# An antibody against YgiN, substitution by substitution

Let's begin with a glutamate. It sits on a helix of our target, the quinol monooxygenase YgiN, an acidic side chain close to a histidine and a patch of hydrophobic residues. Every structure and binding effect I describe is inferred by computation, and none has been observed.

Here is the target: MKKVLLAQFTVAPSGAEVVRQLVVEYAHAVRAEKGNRLFAPTTRQDDPNSYLIFEEYENDEAFAVHLSTAHCAAFNAAIAPWIHGGATTLIELVDIESVGGANDSRTLV

And here is our starting antibody Fv: VH: EVKLVESGGGLVQPGGSLSLSCAASGFIFGVYVMTWVRQPPGKALEWLALIRNEAAGETTEYSASVKGRFTISRDNSQSILYLQMNALRAEDSATYYCTRQRFGLDVFLYWGQGTTLTVSS VL: DIQMTQSPASLSVSVGETVTITCRATKNVDDDVAWYQQKQGRSPQLLVYAASFLADGVPSRFSGSGSGTQFSLRINSLQSEDFGNYYCQHGDDDSATFGGGTKLEIK

Structure prediction before any mutation:
């Protein structure tokens, strides 16, 4: 089952440009991972310092590989001085169509 | 905009010394690996040295062709990369490029315009 | 030490043709190969990274492929602005190595 996440963090105004550059370049490293299916950085329209990064990986193992990469560790260390709380928030998501894939409709004729 | 500007090239006698510098702007210098690459006239690109970012301790690596003769260093407060070149030889004649890796990958994303060293008696 | 052997050393081709440039590593380098274009009198520019990913702004007529020890850069429907020198590169945490280059001349 694919692994779906939303990463969230808010950048202090003094770090706005540096974090934007880091996120753009980091995205290329993440998308080059064999198990990454999507890495889509966005910001809120009403707050360009509030990041929302939608991520998909082939499975739990692919996400574990992602977390073990040197570029993941380097990215989190590099942004930490500029973001509230010093760390990102990860929200695990479930694709609503996948949850229903084995649903009861198949048990009826 | 990311910008890299090399300077310090010129004409030097064999056995001489020269220091190159690279002024960087448009990014937070201390978070990136920085590298020197050279190209002799009409020849292939040759990687020379890298210096790691501040978080990795600014450790250095050198190609066998320059190890012991060249020293890479950085001043993160001024955003300047340096290459001190000693015991220069005719084969060191080249255009020297300052380059910055893409964050998270071992590829050279931004390049300066180069500065030319000629070693001649 | 990893060596990158690039071939051919030069090509003379017409606009509209398809060309393939190859690069061979002396050891397995997985997908850690990049390709660069260098036009006369200019600095190199990144074309391909991780064997097959196009850098931003690179036309889709360029493509990279390969893994392990064999790598290729393909240019479909060659344009006049594509002439110049092409280099493959392998890099890791400690070093980098370029291929010997391929000079692409438009006939």
């Amino acid at each position: 089952m694919k692994k779906v996440l939303l990463a969230q963090f808010t950048v202090a105004p003094s770090g706005a440009e540096v974090v934007r550059q880091l996120v753009v370049e980091y995205a290329h490293a993440v998308r080059a991972e064999k198990g990454n299916r999507l890495f889509a950085p966005t910001t809120r329209q009403d707050d360009p310092n509030s990041y929302l990064i939608f991520e998909e990986y082939e499975n739990d193992e692919a996400f574990a590989v992602h977390l073990s990469t040197a570029h993941c560790a380097a990215f989190n260390a590099a942004i930490a001085p500029w973001i509230h709380g010093g760390a990102t928030t990860l929200i695990e998501l479930v694709d609503i169509e996948s949850v229903g894939g084995a649903n009861d409709s198949r048990t009826l004729v | 905009e990311v910008k890299l500007v090399e300077s310090g090239g010129g004409l030097v006698q064999p056995g001489g010394s020269l220091s190159l510098s690279c002024a960087a702007s448009g990014f937070i210098f201390g978070v990136y690996v920085m590298t020197w690459v050279r190209q002799p006239p009409g020849k292939a690109l040759e990687w020379l040295a890298l210096i790691r970012n501040e978080a990795a301790g600014e450790t250095t690596e050198y190609s066998a062709s320059v190890k012991g003769r060249f020293t890479i260093s950085r001043d993160n407060s001024q955003s300047i990369l340096y290459l001190q070149m000693n015991a220069l030889r005719a084969e060191d004649s080249a255009t020297y490029y300052c380059t910055r890796q893409r964050f998270g990958l071992d590829v050279f994303l931004y390049w300066g315009q180069g500065t030319t060293l000629t070693v001649s008696s | 030490d990893i060596q990158m052997t690039q071939s051919p050393a030069s090509l003379s081709v017409s606009v509209g043709e398809t060309v393939t440039i190859t690069c061979r590593a002396t050891k397995n380098v997985d997908d850690d190969v990049a390709w660069y274009q260098q036009k006369q009198g200019r600095s190199p520019q990144l074309l391909v990274y991780a064997a097959s990913f196009l850098a931003d702004g690179v036309p889709s007529r360029f493509s990279g492929s390969g893994s392990g020890t064999q790598f290729s850069l393909r240019i479909n429907s060659l344009q006049s602005e594509d002439f110049g020198n092409y280099y493959c590169q392998h890099g890791d945490d400690d070093s980098a190595t370029f291929g010997g280059g391929t000079k692409l001349e438009i006939k």

H: and L: mark the antibody's heavy and light chains, each numbered sequentially, and unprefixed residues are the target's.

Our glutamate is E25. From CDR-H3, H:R100 forms a salt bridge with it, while H:F103 hydrogen-bonds to it through the backbone and lies among L22, A74, F75 and A78. CDR-H1 reaches V18 and Q21, and the light chain meets H28, R31, A32 and K34. We compare each variant with the best design so far, the reference.

## R to I at position H:102, F to Y at position L:53

The prediction for this variant is no gain, no loss, so the reference stands. In CDR-H3, arginine lies against E25 and H28, whereas isoleucine only grazes E25. In CDR-L2, tyrosine keeps the ring's contacts with R31 and A32 and adds a hydrogen bond to the R31 backbone, while L:D56 loses its bond to H28. These changes may cancel.

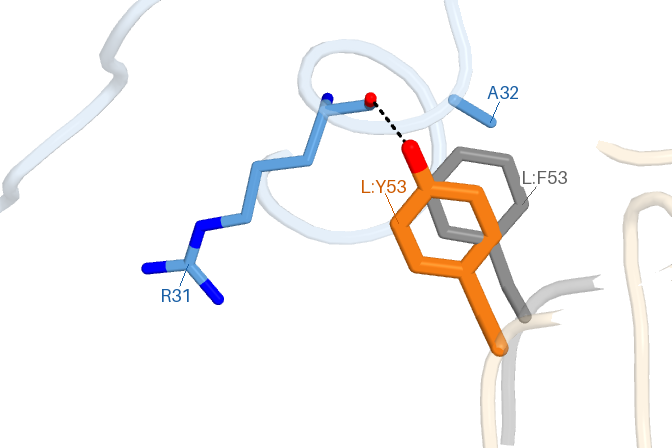
F to Y at position L:53 beside R31 and A32, with the old side chain gray, the new one orange and the target's residues blue. These views use one predicted model apiece and draw its polar contacts as dashes; the text counts only contacts that most of the models share.

## A to N at position L:55

This variant is thought to leave the antibody better able to bind, and it becomes the reference. Neither residue at this CDR-L2 position makes steady contact with the target. Elsewhere, H:R102 gains a hydrogen bond to H28, so the effect may be indirect.

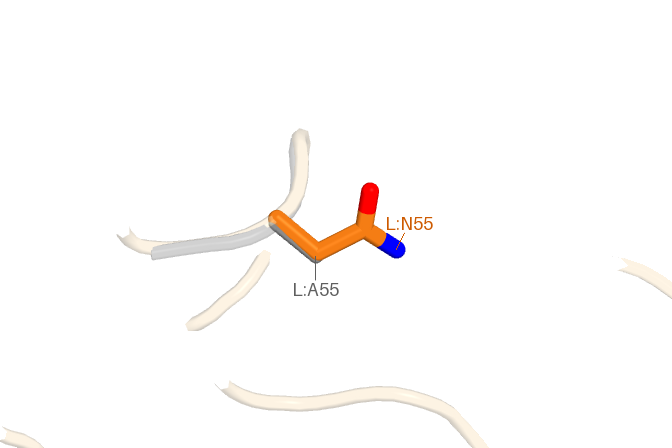
A to N at position L:55, with no target residue close enough to draw.

## Y to S at position H:32, F to G at position H:103

Here, predicted recognition of the target is far poorer, and we keep neither substitution. In the reference, H:Y32 of CDR-H1 rests on L22, and H:F103 touches L22, E25, Y26, A74, F75 and A78. The variant cannot be placed reliably on the target. I suspect the lost aromatic surface, though we cannot divide the blame between the rings.

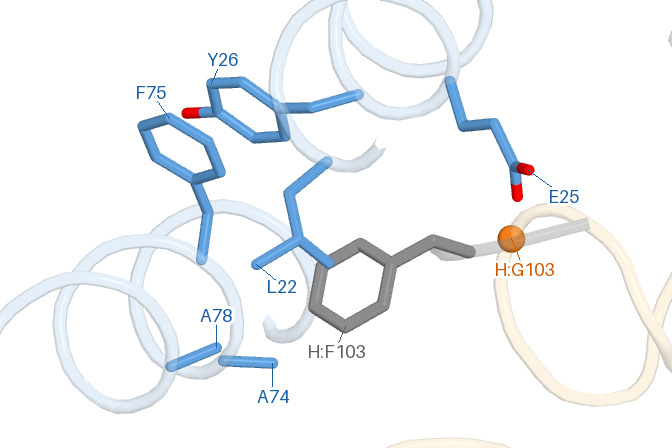
F to G at position H:103, laid onto the reference's pose, with L22, E25, Y26, A74, F75 and A78.

## L to E at position H:105, L to A at position H:109

With these CDR-H3 substitutions in place, the antibody plausibly binds worse in the model, so we set them aside. Glutamate keeps the leucine's contact with A29 but loses H28. Alanine no longer reaches E25, and the H:R102 bond to H28 disappears. Thinner packing could explain the decline, but neither substitution is tested alone.

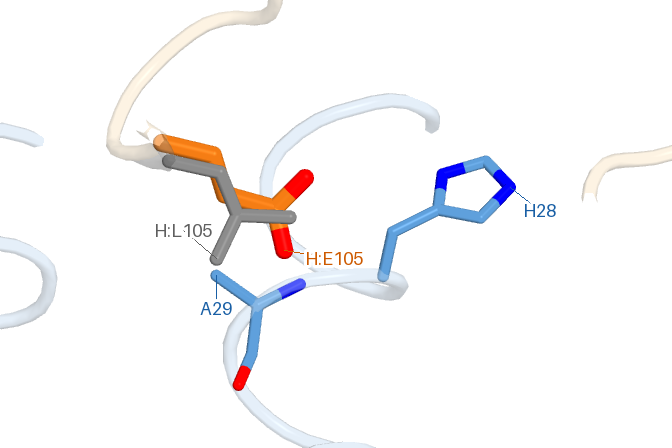
L to E at position H:105, with H28 and A29.

## L to D at position H:105, F to I at position L:53

This variant is a predicted draw, and the reference stays. Aspartate gives up both H28 and A29, and isoleucine keeps A32 but not R31. H:R102 again loses its bond to H28, while H:R100 gains one to Q21, perhaps compensating. Notice that an acid at H:105 can be tolerated, so charge alone is a poor explanation for the previous result.

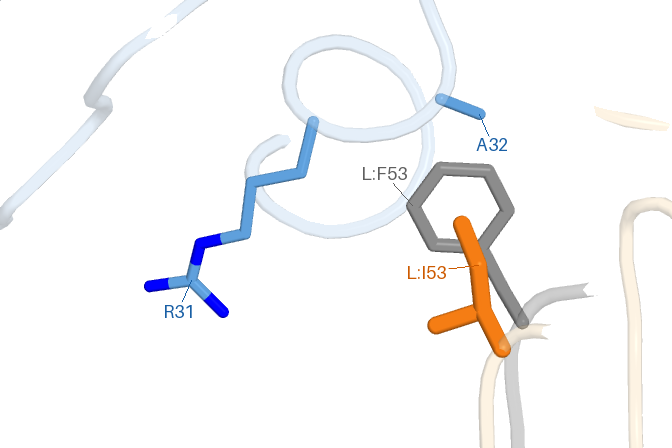
F to I at position L:53, with R31 and A32.

## I to L at position H:28, Q to R at position H:101

We expect this variant to bind better, and both substitutions go forward. In CDR-H1, leucine keeps the contact with V18 and also reaches W82, a natural partner for a hydrophobic side chain. In CDR-H3, arginine only brushes E25, as glutamine does. The extra packing is an attractive explanation, but the gain belongs to the pair.

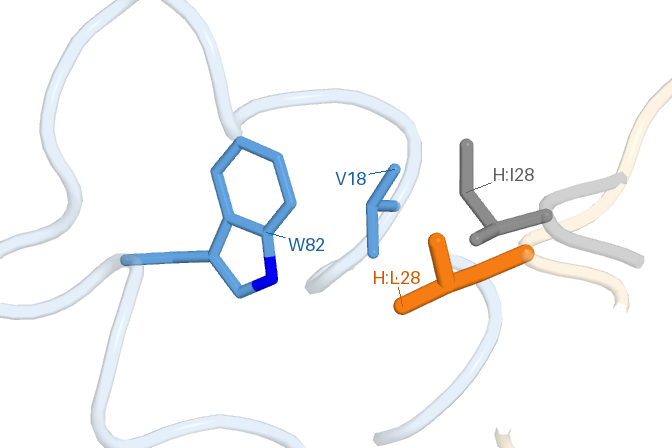
I to L at position H:28, with V18 and W82.

## R to S at position H:102

Computed recognition improves, giving us a new reference. Arginine lies against E25 and H28 and hydrogen-bonds to H28, whereas serine scarcely meets E25. The framework residue L:Y49 also loses its hydrogen bond to H28. Lost contacts do not explain a gain. Perhaps a small polar residue lets the loop settle more easily than a long, flexible one.

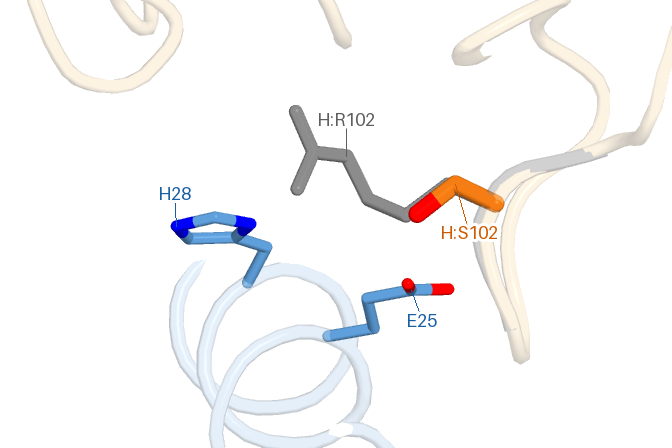
R to S at position H:102, with E25 and H28.

## N to D at position H:53, F to L at position H:108

With this pair, the modelled antibody plausibly binds better, and we carry both forward. Neither position, in CDR-H2 and CDR-H3 respectively, has a steady target contact before or after, and H:L28 actually loses W82. The contacts leave this gain unexplained.

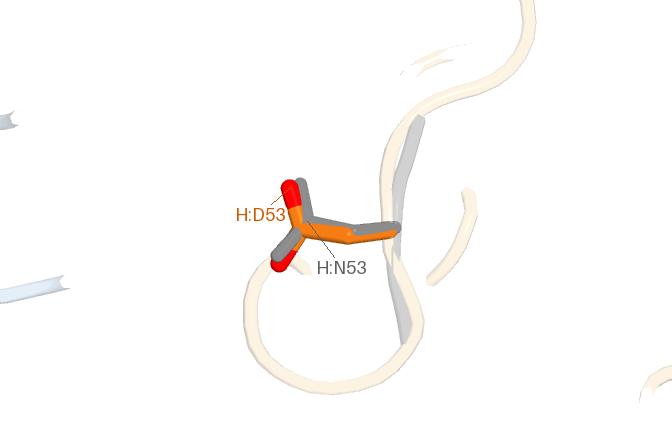
N to D at position H:53, with no target residue within drawing range.

## Y to K at position H:32, S to R at position H:102

This one we drop, because it is predicted to bind far worse. Tyrosine lightly touches Q21, L22 and E25, and lysine just the latter two. Arginine recovers its contacts with E25 and H28, including the hydrogen bond, and L:Y49 bonds to H28 again. Restoring arginine undoes an earlier gain, and losing the tyrosine ring may add to the cost.

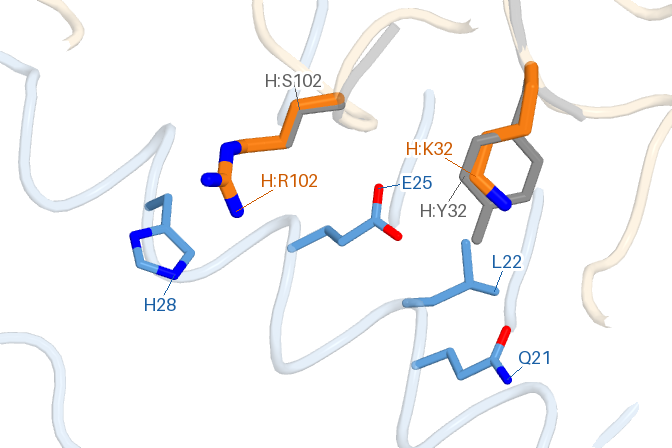
S to R at position H:102 and Y to K at position H:32, with Q21, L22, E25 and H28.

## F to P at position H:103, D to Q at position L:56

This variant is thought to be far less able to bind, and the reference holds. It has no dependable pose, so we can only discuss what is removed. Proline lacks both the aromatic ring that fills the hydrophobic patch and a backbone NH, and it constrains the loop. Glutamine replaces the CDR-L2 aspartate that bonds to H28. Either could matter, though both variants without H:F103 lose a reliable pose.

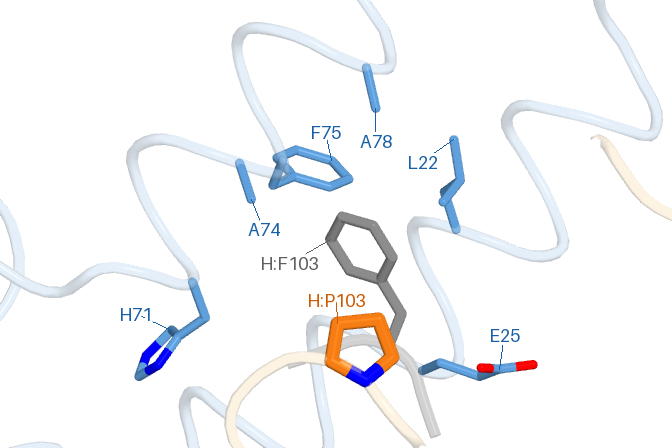
F to P at position H:103, laid onto the reference's pose, with L22, E25, H71, A74, F75 and A78.

## R to V at position H:101

Predicted recognition about equals that of the reference, so arginine stays. Both side chains make only glancing contact with E25. This suggests that the position needs no positive charge, despite the nearby acid.

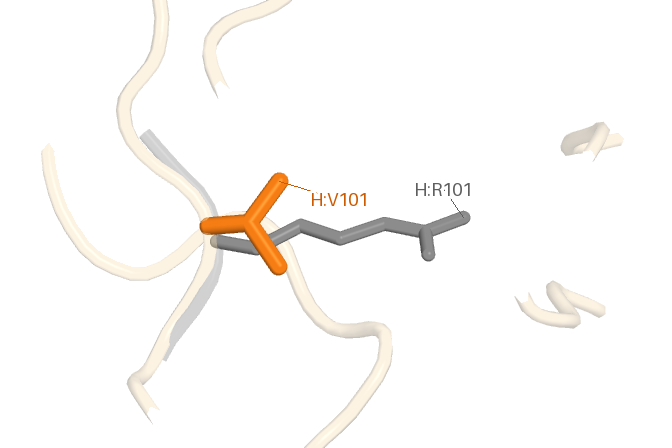
R to V at position H:101, with no target residue near enough to appear.

## G to W at position H:104

With tryptophan here in CDR-H3, modelled binding is far worse, and we keep glycine. Glycine just skims A29 and H71. Tryptophan touches L22, E25, Y26, A29, H71, A74 and F75 and hydrogen-bonds to the L22 backbone. But H:F103 loses F75. The large ring may compete with its neighbor for the patch, or the loop may need glycine's flexibility.

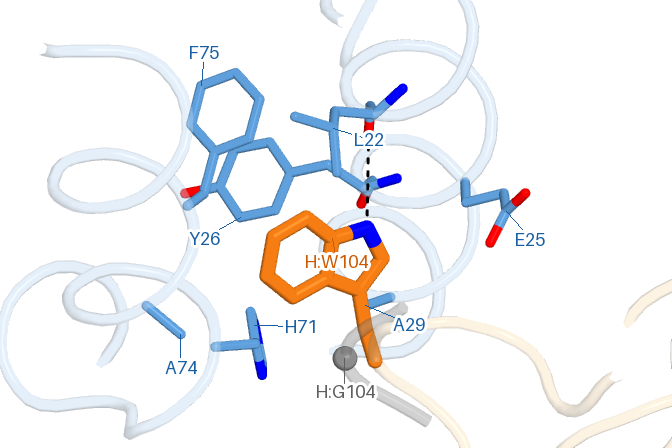
G to W at position H:104, with L22, E25, Y26, A29, H71, A74 and F75.

## Y to L at position L:49, D to S at position L:56

We drop this variant, as it is predicted to bind worse. Leucine loses the tyrosine's contact with H28, and serine trades the aspartate's hydrogen bond for a faint touch. L:F53 also leaves R31 and A32, while H:F103 exchanges A78 for Y26. Together, the substitutions seem to loosen the light chain's hold around the histidine.

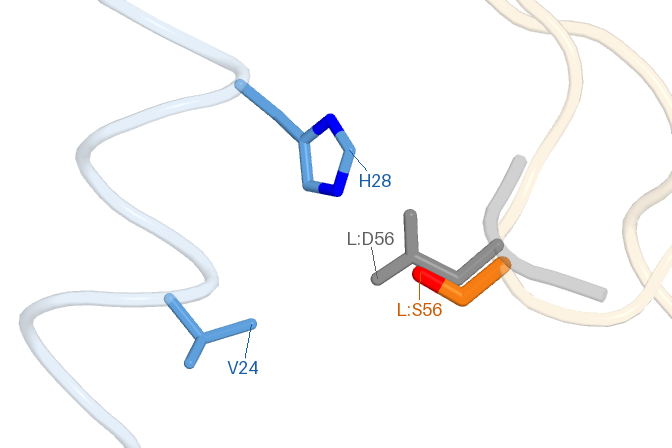
D to S at position L:56, with V24 and H28.

## A to V at position L:50

We expect this variant to bind about as well, and we retain the reference. In CDR-L2, valine sits against A32, which alanine hardly reaches, and H:L28 regains W82. These small hydrophobic contacts apparently add little.

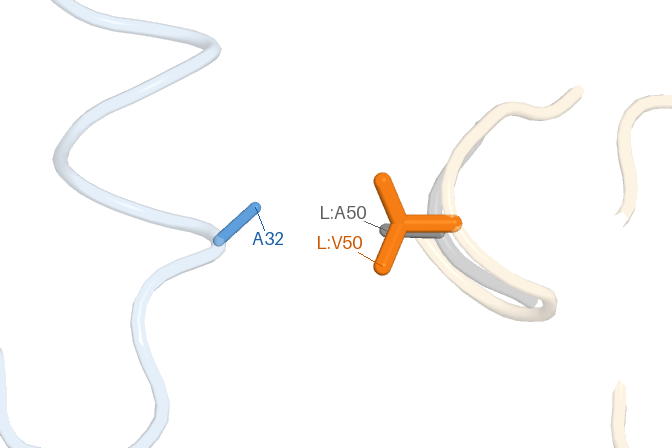
A to V at position L:50, with A32.

## V to S at position H:107, A to S at position L:96

Computed recognition is essentially unchanged, so neither substitution goes forward. These CDR-H3 and CDR-L3 positions have no steady target contact before or after, which may be why serine is tolerated. H:L28 again picks up W82.

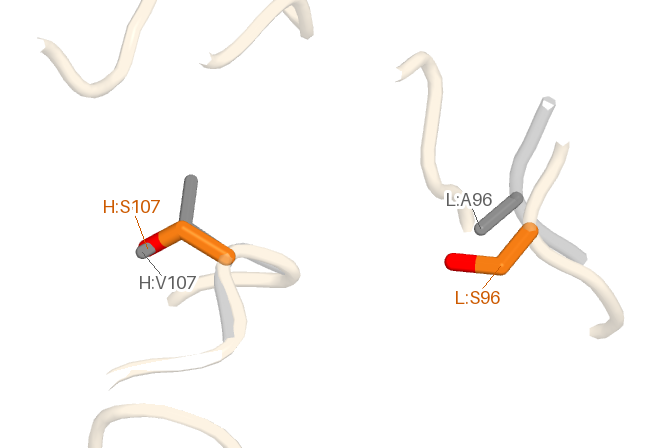
V to S at position H:107 and A to S at position L:96, with no target residue close enough to show.

## What this target wants

Our best design is this: VH: EVKLVESGGGLVQPGGSLSLSCAASGFLFGVYVMTWVRQPPGKALEWLALIRDEAAGETTEYSASVKGRFTISRDNSQSILYLQMNALRAEDSATYYCTRRSFGLDVLLYWGQGTTLTVSS VL: DIQMTQSPASLSVSVGETVTITCRATKNVDDDVAWYQQKQGRSPQLLVYAASFLNDGVPSRFSGSGSGTQFSLRINSLQSEDFGNYYCQHGDDDSATFGGGTKLEIK

It carries L:N55, H:L28, H:R101, H:S102, H:D53 and H:L108. Its modelled interface is confident, and it is predicted to bind far better than the start.

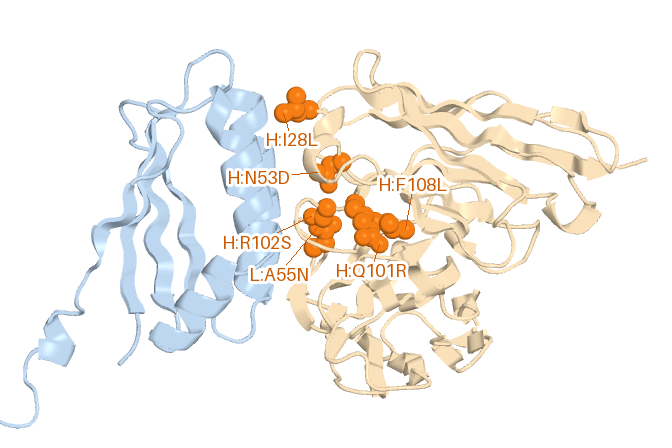
The final complex, with the target pale blue, the antibody pale orange and the side chains that differ from the start as orange spheres.

The predictions favor a CDR-H3 built around E25. H:R100 supplies the countercharge, H:L109 rests alongside, and the aromatic H:F103 fills the patch of L22, A74, F75 and A78. Its neighbors do best small, with serine at H:102 and glycine at H:104.

Around H28, they favor the ring of L:Y49 together with the hydrogen-bonding L:D56. At the edges, hydrophobic H:L28 covers V18, and the H:G26 backbone bonds to Q21. H:L105 and L:F53 add packing but appear more forgiving.

Avoid tryptophan at H:104, arginine at H:102 and the loss of H:F103. Be wary of replacing H:Y32, although it is never changed alone. And do not assume that more contact means better predicted binding, because here some of the gains come with less.